Biochemist: The target is a DUF3037 domain-containing protein from Actinomycetota: MRDVYEYAVIRVVPRVERGELINAGVVLYCQPRDYLCARVELDETRLHALDAHADVDGVRHALGAYELSCTTDAGPLGGEPLGSRFRWLTAPRSTIVQTGPVHAGLTADPGAELERLVARLVRSL

The starting antibody Fv, numbered sequentially along its heavy (H:) and light (L:) chains, is: VH: QVQLVQSGAEVKKPGASVKVSCKASGYTFTDYFLHWVRQAPGQGLEWMGYIDPADGFAKYNEKFRGKATMTSDTSASTAYMELSSLRSDDTAVYYCARFEFDSNALAYWGQGTTVTVSS VL: DIVMTQSPSTLSASVGDRVTITCKASQDIENQLAWYQQKPGKAPKLLISDATSLQSGVPSRFSGSGSGTEFTLTISSLQPDDFATYFCQQAWKFRATFGQGTKLEIK

Here is the predicted structure of the unmutated complex.
Amino acid sequence: MRDVYEYAVIRVVPRVERGELINAGVVLYCQPRDYLCARVELDETRLHALDAHADVDGVRHALGAYELSCTTDAGPLGGEPLGSRFRWLTAPRSTIVQTGPVHAGLTADPGAELERLVARLVRSL
Amino acid sequence: QVQLVQSGAEVKKPGASVKVSCKASGYTFTDYFLHWVRQAPGQGLEWMGYIDPADGFAKYNEKFRGKATMTSDTSASTAYMELSSLRSDDTAVYYCARFEFDSNALAYWGQGTTVTVSS
Amino acid sequence: DIVMTQSPSTLSASVGDRVTITCKASQDIENQLAWYQQKPGKAPKLLISDATSLQSGVPSRFSGSGSGTEFTLTISSLQPDDFATYFCQQAWKFRATFGQGTKLEIK
Repeated sequence: MRDVYEYAVIRVVPRVERGELINAGVVLYCQPRDYLCARVELDETRLHALDAHADVDGVRHALGAYELSCTTDAGPLGGEPLGSRFRWLTAPRSTIVQTGPVHAGLTADPGAELERLVARLVRSL
Repeated sequence: QVQLVQSGAEVKKPGASVKVSCKASGYTFTDYFLHWVRQAPGQGLEWMGYIDPADGFAKYNEKFRGKATMTSDTSASTAYMELSSLRSDDTAVYYCARFEFDSNALAYWGQGTTVTVSS
Repeated sequence: DIVMTQSPSTLSASVGDRVTITCKASQDIENQLAWYQQKPGKAPKLLISDATSLQSGVPSRFSGSGSGTEFTLTISSLQPDDFATYFCQQAWKFRATFGQGTKLEIK
């Protein structure tokens, strides 16, 4: 049985005013299966190609916060329902780490779909 | 344009109930929480709770549990807040406001609904 | 629950003055602090979000600062339109809680 899911690409925009970006992860929410998870993968070479002075450690920390926010009981989202977390995480922002638009799809396995999306949208190959 | 238009002023006797409405327009109603905030005469702002129109979930300030009931009608793009067993100290202006997930703030407010409870 | 404490409760000032309003949170709320202006008979108006981010259309004489537990709203040169009540607000766990307000009056 396939259920509706939503996802957004997690992007790094090292110079927000220029609008150039790289994809560095995916966050995926599947309400019927009570599933929320993010996977991040940063390509430092591509990041430095856009901004040689990028704060790589700061970017990694911000990306990691997406993964943690899906499961943590601490901080501003701790204990909140997964759908509320997803809306908070995917809200449009003008920060160095942000998401793209929310998209929808169908899956029988949201964990496998998350890995498929990371392979297709984040990895070069 | 985002707009929140609330129902008109109400005058009630102690023990009665009142239902305030908040009609939303200019955005997808189910995408955002609507918060309810009250302000007694000459007093500050007091958060009452919110409703998530996507699934009908409501979270309440403990002070208002059992007093307030928050609901919504997605087909009408309207949120409701019902106050039961009214007392004179429920006299206040009641606001609805949309929560902005990107800034954790209330950027759009209804005009307020004055509820007066008097014998 | 997170308690927001404002000071002062009332502030008298003249046009052209620099004024400062302080808001303290009972726990670390990072930068997740908003400031509102309210005039009599009107709904509150959002001035600043994320502690420092000015809303569109808000005059640049308004500024916000702070992080963690202590936050400040500053009006660099007070104008007649600025006499109002000001509120801070936080919303961790989607629970919007307000400071008690600061009434800014003409001296």

Structural biologist: All the structures and outcomes here are computed predictions, with no experimental check.

Biochemist: What does the first trial, H:Asp31→Arg/H:Phe57→Tyr, give?

Structural biologist: A predicted gain, so it becomes the working design. H:Tyr57 rests against target Pro81, whereas phenylalanine has no steady partner. H:Arg31, like the aspartate, only grazes target Arg87. This trial cannot apportion the credit.

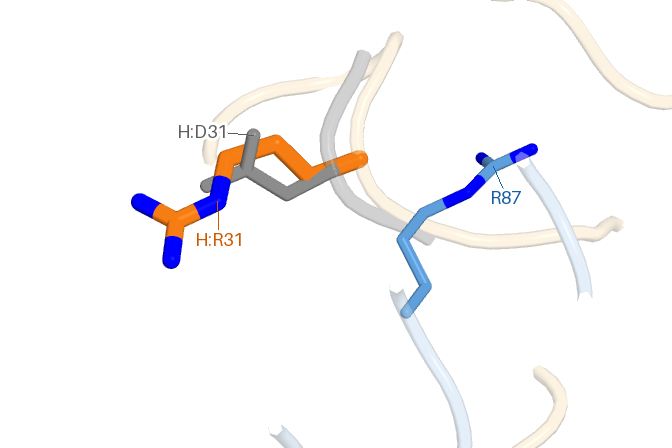
H:Asp31→Arg beside target Arg87, with the old side chain gray, the new one orange and the target blue. Only one of the repeated predictions is pictured each time, with dashes for its possible hydrogen bonds; the text goes by what most predictions agree on, which may be fewer bonds.

Biochemist: And L:Trp92→Lys?

Structural biologist: Computed binding goes down sharply. Tryptophan covers Gly75 and Pro76 in a target loop, while lysine finds no lasting contact. Backbone hydrogen bonds from H:Phe101 to target Arg93 and L:Lys93 to target Pro76 also disappear. A flexible, charged chain probably cannot replace that broad ring.

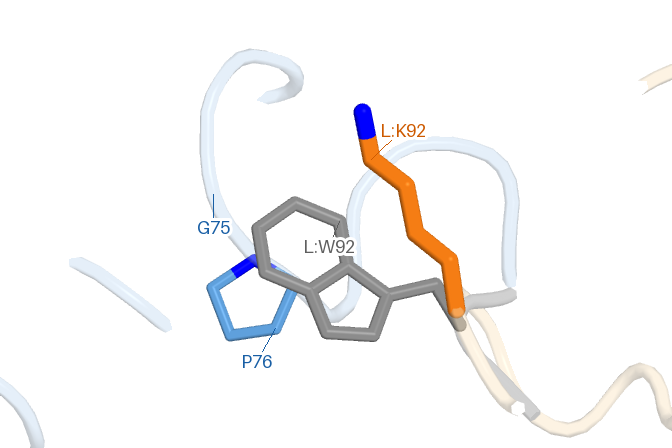
L:Trp92→Lys with target Gly75 and Pro76.

Biochemist: What about H:Asn104→Val?

Structural biologist: A large predicted loss. Asparagine hydrogen-bonds to Trp88 on a target helix, which valine's side chain cannot do. That is a plausible cause, though the variant cannot be placed reliably.

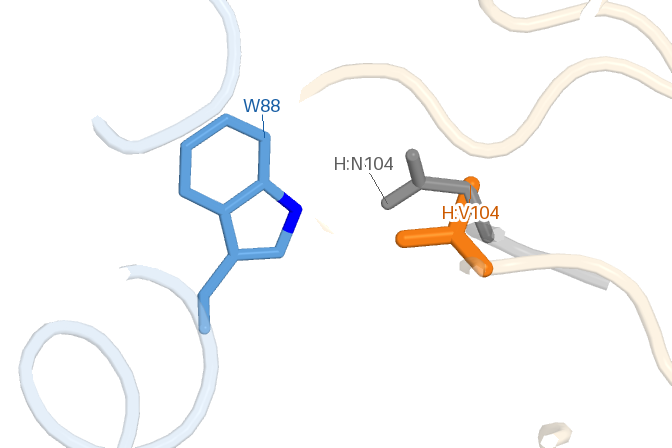
H:Asn104→Val near target Trp88, overlaid on the earlier pose.

Biochemist: How does H:Pro53→Leu/H:Asp102→Glu/L:Gln32→Trp fare?

Structural biologist: Computed binding goes up, and all three mutations join the working design. L:Trp32 lies against target Pro76 and Trp88, which glutamine only brushes. The longer H:Glu102 settles against target Arg93, where aspartate makes only marginal contact. Neither residue at H:53 steadily meets the target. Closer packing probably helps, but no mutation is isolated.

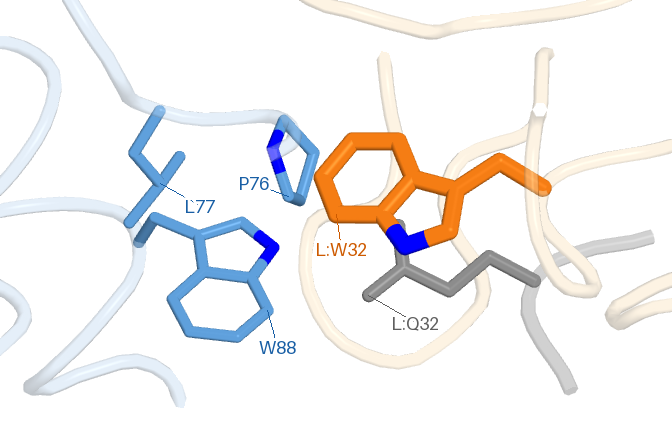
L:Gln32→Trp with target Pro76, Leu77 and Trp88.

Biochemist: What happens with H:Tyr57→Lys?

Structural biologist: It brings a predicted gain and is carried forward. Yet lysine gives up tyrosine's contact with target Pro81 and finds no steady replacement. H:Phe33 also loses packing against target Ser84, as do H:Asp52 and H:Ala54 against target Arg87. The contacts do not explain this result.

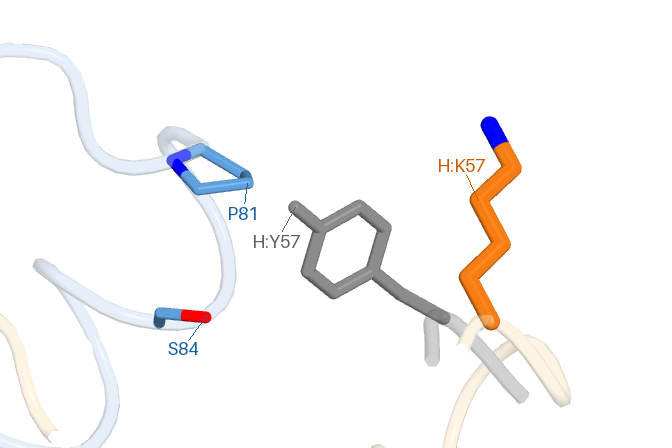
H:Tyr57→Lys with target Pro81 and Ser84.

Biochemist: And H:Tyr32→Gly/H:Asp52→Glu?

Structural biologist: Computed binding falls steeply, and the pose is uncertain. In the working design, H:Asp52 forms a salt bridge with target Arg87, which H:Tyr32 skims. Glutamate keeps the charge but may be too long, or glycine may loosen its loop.

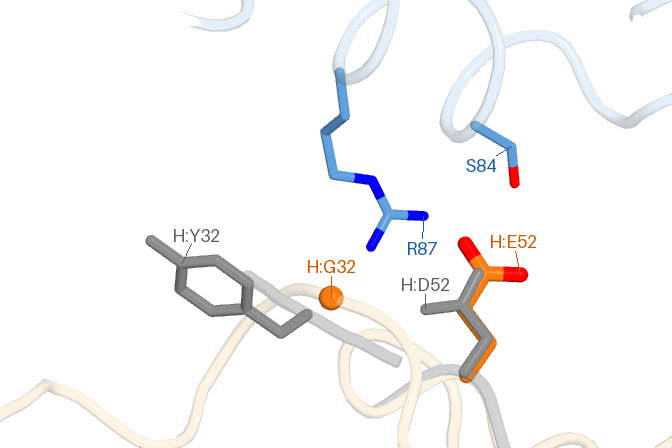
H:Tyr32→Gly/H:Asp52→Glu near target Ser84 and Arg87, overlaid on the earlier pose.

Biochemist: What does L:Glu30→Tyr do?

Structural biologist: It causes a large predicted loss. Glutamate lightly touches target Pro76, whereas tyrosine meets target His61 in a shifted pose. H:Tyr50 and H:Phe33 gain contacts, but H:Lys59 loses its salt bridge to target Glu80, and hydrogen bonds to target Trp88 and Gly78 go too. The new contacts seem a poor exchange.

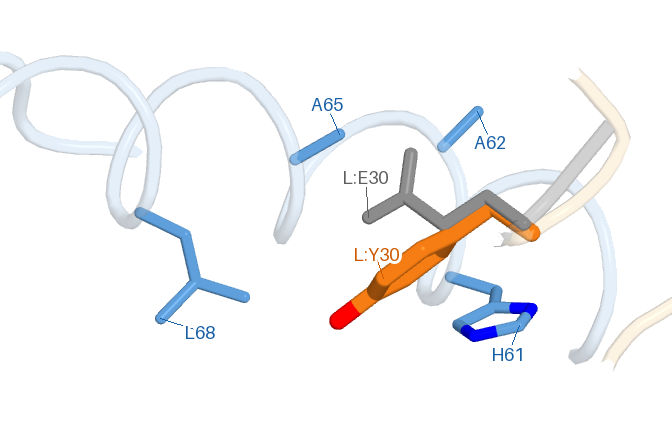
L:Glu30→Tyr near target His61, Ala62, Ala65 and Leu68, with the old binder overlaid on the new pose.

Biochemist: How about H:Thr30→His/H:Arg31→Lys?

Structural biologist: Computed binding goes far down. In the current working design, H:Arg31 forms a salt bridge with Glu6 on a target strand, and H:Thr30 grazes target Arg87. Neither replacement holds a contact, and H:Phe101 comes away from target Arg87. Positive charge alone may be insufficient at H:31, though histidine could also be responsible.

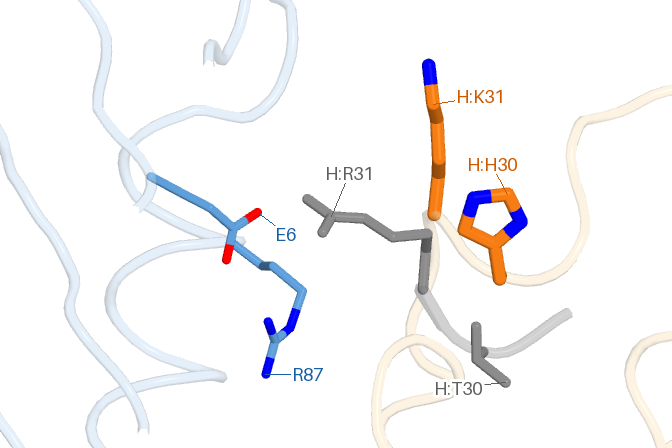
H:Thr30→His/H:Arg31→Lys with target Glu6 and Arg87.

Biochemist: And H:Arg31→Asp alone?

Structural biologist: The predicted loss is large. The bridge to target Glu6 vanishes, aspartate merely brushes target Arg87, and the pose moves, with L:Lys93 losing its hydrogen bond to target Gly78. This isolates arginine's value in the working design, probably as a partner for the acidic Glu6.

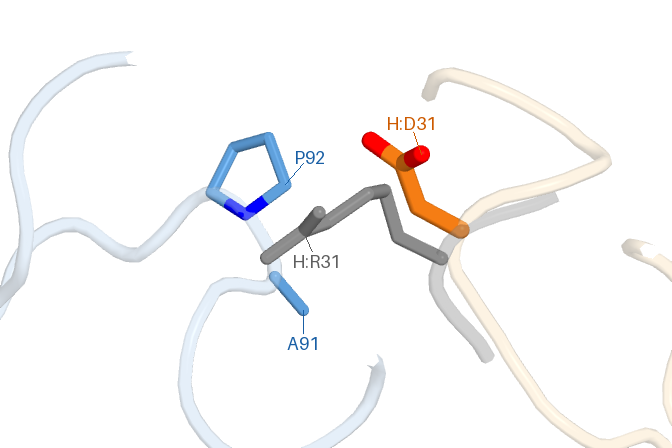
H:Arg31→Asp near target Ala91 and Pro92, with the old binder overlaid on the new pose.

Biochemist: What comes of H:Glu102→Gln/L:Trp32→Tyr/L:Trp92→Asn?

Structural biologist: A steep drop in computed binding. L:Tyr32 keeps target Pro76 but loses Trp88, and L:Asn92 only skims the target Gly75 and Pro76 that tryptophan covers. H:102 is marginal here before and after. Hydrogen bonds to target Trp88 and Gly78 also go. The smaller light-chain side chains may offer too little surface.

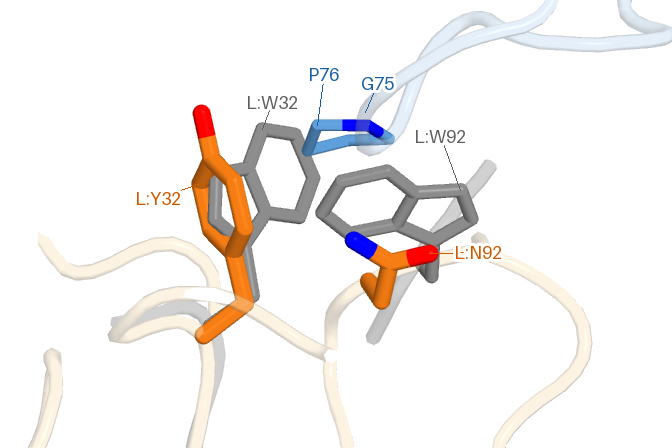
L:Trp32→Tyr/L:Trp92→Asn near target Gly75 and Pro76, with the old binder overlaid on the new pose.

Biochemist: What about H:Phe101→Trp/L:Lys93→Arg?

Structural biologist: Computed binding is essentially unchanged, so the working design stays. H:Trp101 keeps phenylalanine's contacts and adds target Ser84. L:Arg93 still holds target Pro76, but trades lysine's Gly78 hydrogen bond and Glu80 packing for bonds to the target backbone at Asp73 and Gly75. New contacts need not bring a predicted gain.

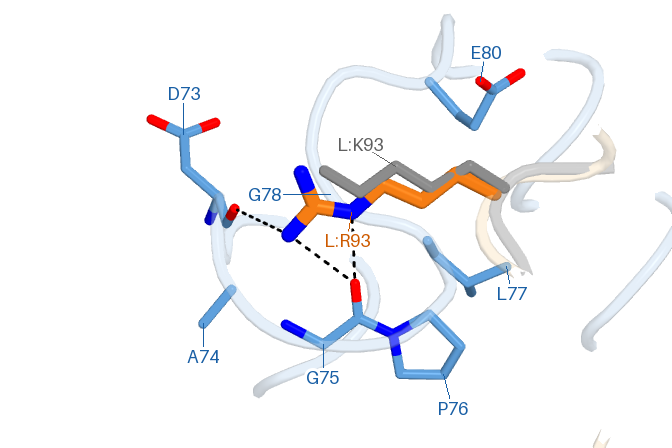
L:Lys93→Arg with target Asp73 through Gly78 and Glu80.

Biochemist: And H:Arg31→Asp/H:Phe101→Ala/L:Lys93→Arg?

Structural biologist: A large predicted loss. The salt bridge to target Glu6 is gone. H:Ala101 still touches target Trp88, but lacks phenylalanine's Arg87 packing and backbone hydrogen bonds. L:Arg93 adds bonds to the target loop, apparently without compensating. Since H:Asp31 is costly alone, alanine's share is unclear.

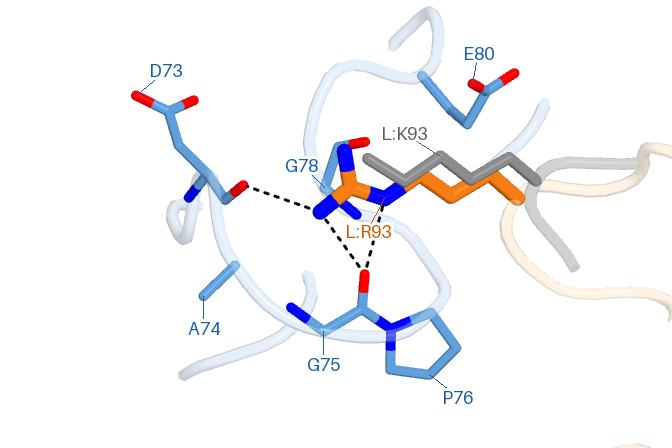
L:Lys93→Arg with target Asp73 through Pro76, Gly78 and Glu80.

Biochemist: How does H:Phe33→Trp/L:Trp92→Tyr do?

Structural biologist: Computed binding goes down a long way. H:Trp33 sits more fully against target Ser84 than phenylalanine does, but L:Tyr92 covers only target Gly75, leaving Pro76. L:Lys93 loses its backbone bond to that proline, and L:Trp32 parts from target Trp88. Tyrosine may be too small, or the bulkier H:Trp33 may disturb the fit.

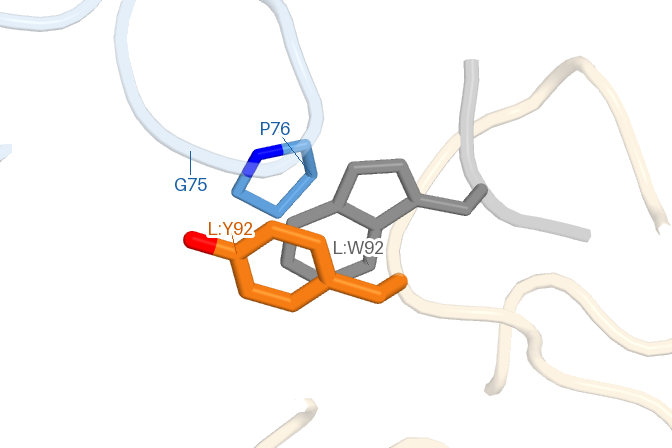
L:Trp92→Tyr with target Gly75 and Pro76.

Biochemist: What does H:Arg31→His/H:Phe101→Gln/L:Lys93→Leu give?

Structural biologist: A heavy predicted loss, with no dependable pose from which to read new contacts. The mutations replace the partner of target Glu6, the ring against target Arg87 and Trp88, and the lysine bonded to target Gly78. Any of these could matter.

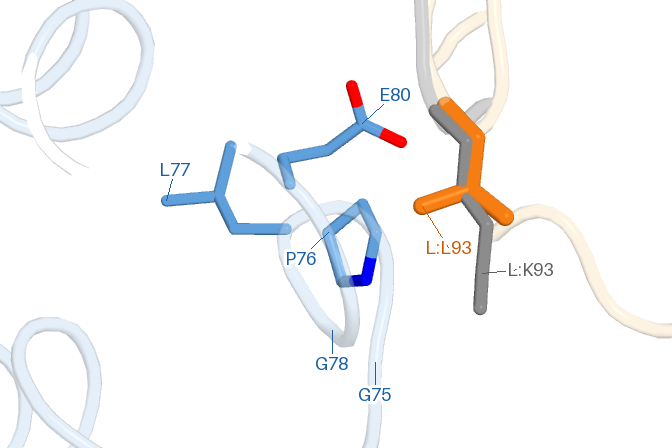
L:Lys93→Leu near target Gly75 through Gly78 and Glu80, overlaid on the earlier pose.

Biochemist: And H:Asp52→Gly/H:Phe101→Met/L:Trp32→Ala?

Structural biologist: Computed binding drops greatly, and the variant's placement is unresolved. Glycine cannot form aspartate's salt bridge to target Arg87, and the other mutations remove rings that lie against target Trp88. Their separate effects are unknown.

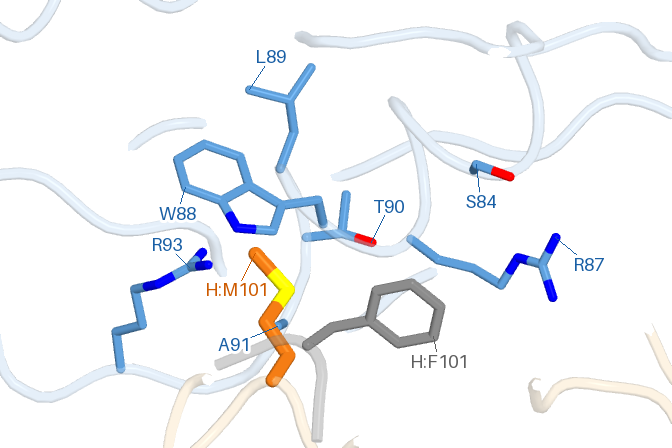
H:Phe101→Met near target Ser84, Arg87 through Ala91 and Arg93, overlaid on the earlier pose.

Biochemist: What about H:Phe101→Gln by itself?

Structural biologist: A large predicted loss. Glutamine keeps the backbone hydrogen bonds to target Trp88 and Arg93 and touches Trp88 and Ala91, but no longer lies against Arg87. Because those bonds survive, the aromatic ring's packing on the helix probably matters in itself.

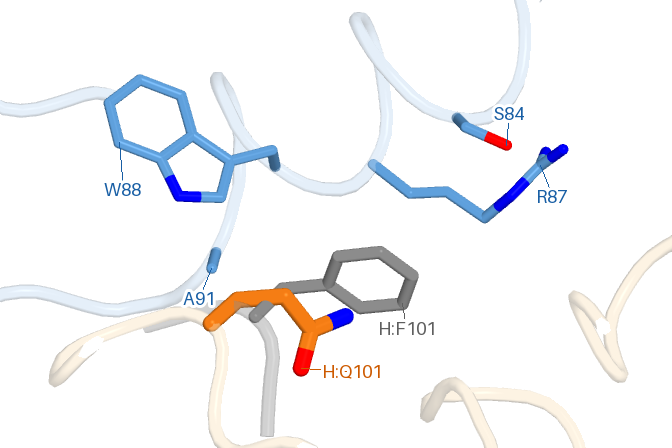
H:Phe101→Gln with target Ser84, Arg87, Trp88 and Ala91.

Biochemist: Which design ranks highest overall?

Structural biologist: The working design from the fifth trial, a large predicted gain over the start with a confidently modelled interface. It carries H:Asp31→Arg/H:Pro53→Leu/H:Phe57→Lys/H:Asp102→Glu/L:Gln32→Trp.

Its sequence is: VH: QVQLVQSGAEVKKPGASVKVSCKASGYTFTRYFLHWVRQAPGQGLEWMGYIDLADGKAKYNEKFRGKATMTSDTSASTAYMELSSLRSDDTAVYYCARFEFESNALAYWGQGTTVTVSS VL: DIVMTQSPSTLSASVGDRVTITCKASQDIENWLAWYQQKPGKAPKLLISDATSLQSGVPSRFSGSGSGTEFTLTISSLQPDDFATYFCQQAWKFRATFGQGTKLEIK

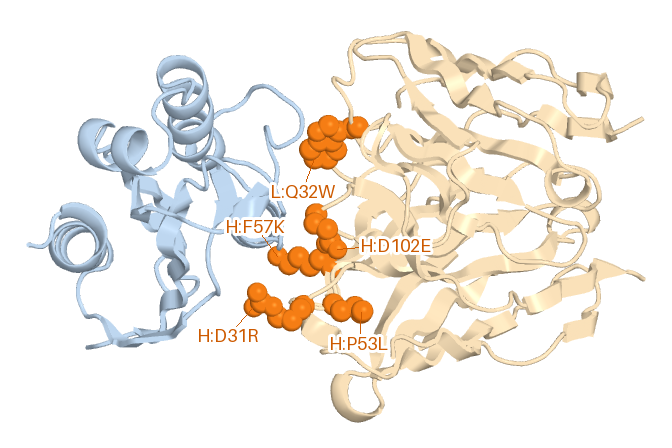
The whole complex, with the target pale blue, the binder pale orange and side chains that differ from the start as orange spheres.

Biochemist: So what does this target want from a binder?

Structural biologist: The predictions favor aromatic packing across the target's helix and neighboring loop: H:Phe101 on Arg87 and Trp88, L:Trp32 on Pro76 and Trp88, and L:Trp92 on Gly75 and Pro76. L:Phe94, never varied, covers target Leu77, Glu80, Ser84 and Trp88.

Around these rings they favor complementary charges, with H:Arg31 facing target Glu6, H:Asp52 facing Arg87 and the unvaried H:Lys59 facing Glu80. Polar side chains complete the interface, as H:Asn104 hydrogen-bonds to target Trp88 and L:Lys93 to the loop's backbone.

They disfavor lysine at L:92, glutamine at H:101, valine at H:104, aspartate at H:31 and a pose-shifting tyrosine at L:30. Every combination that shrinks the rings at H:101, L:32 or L:92 also brings a large predicted loss.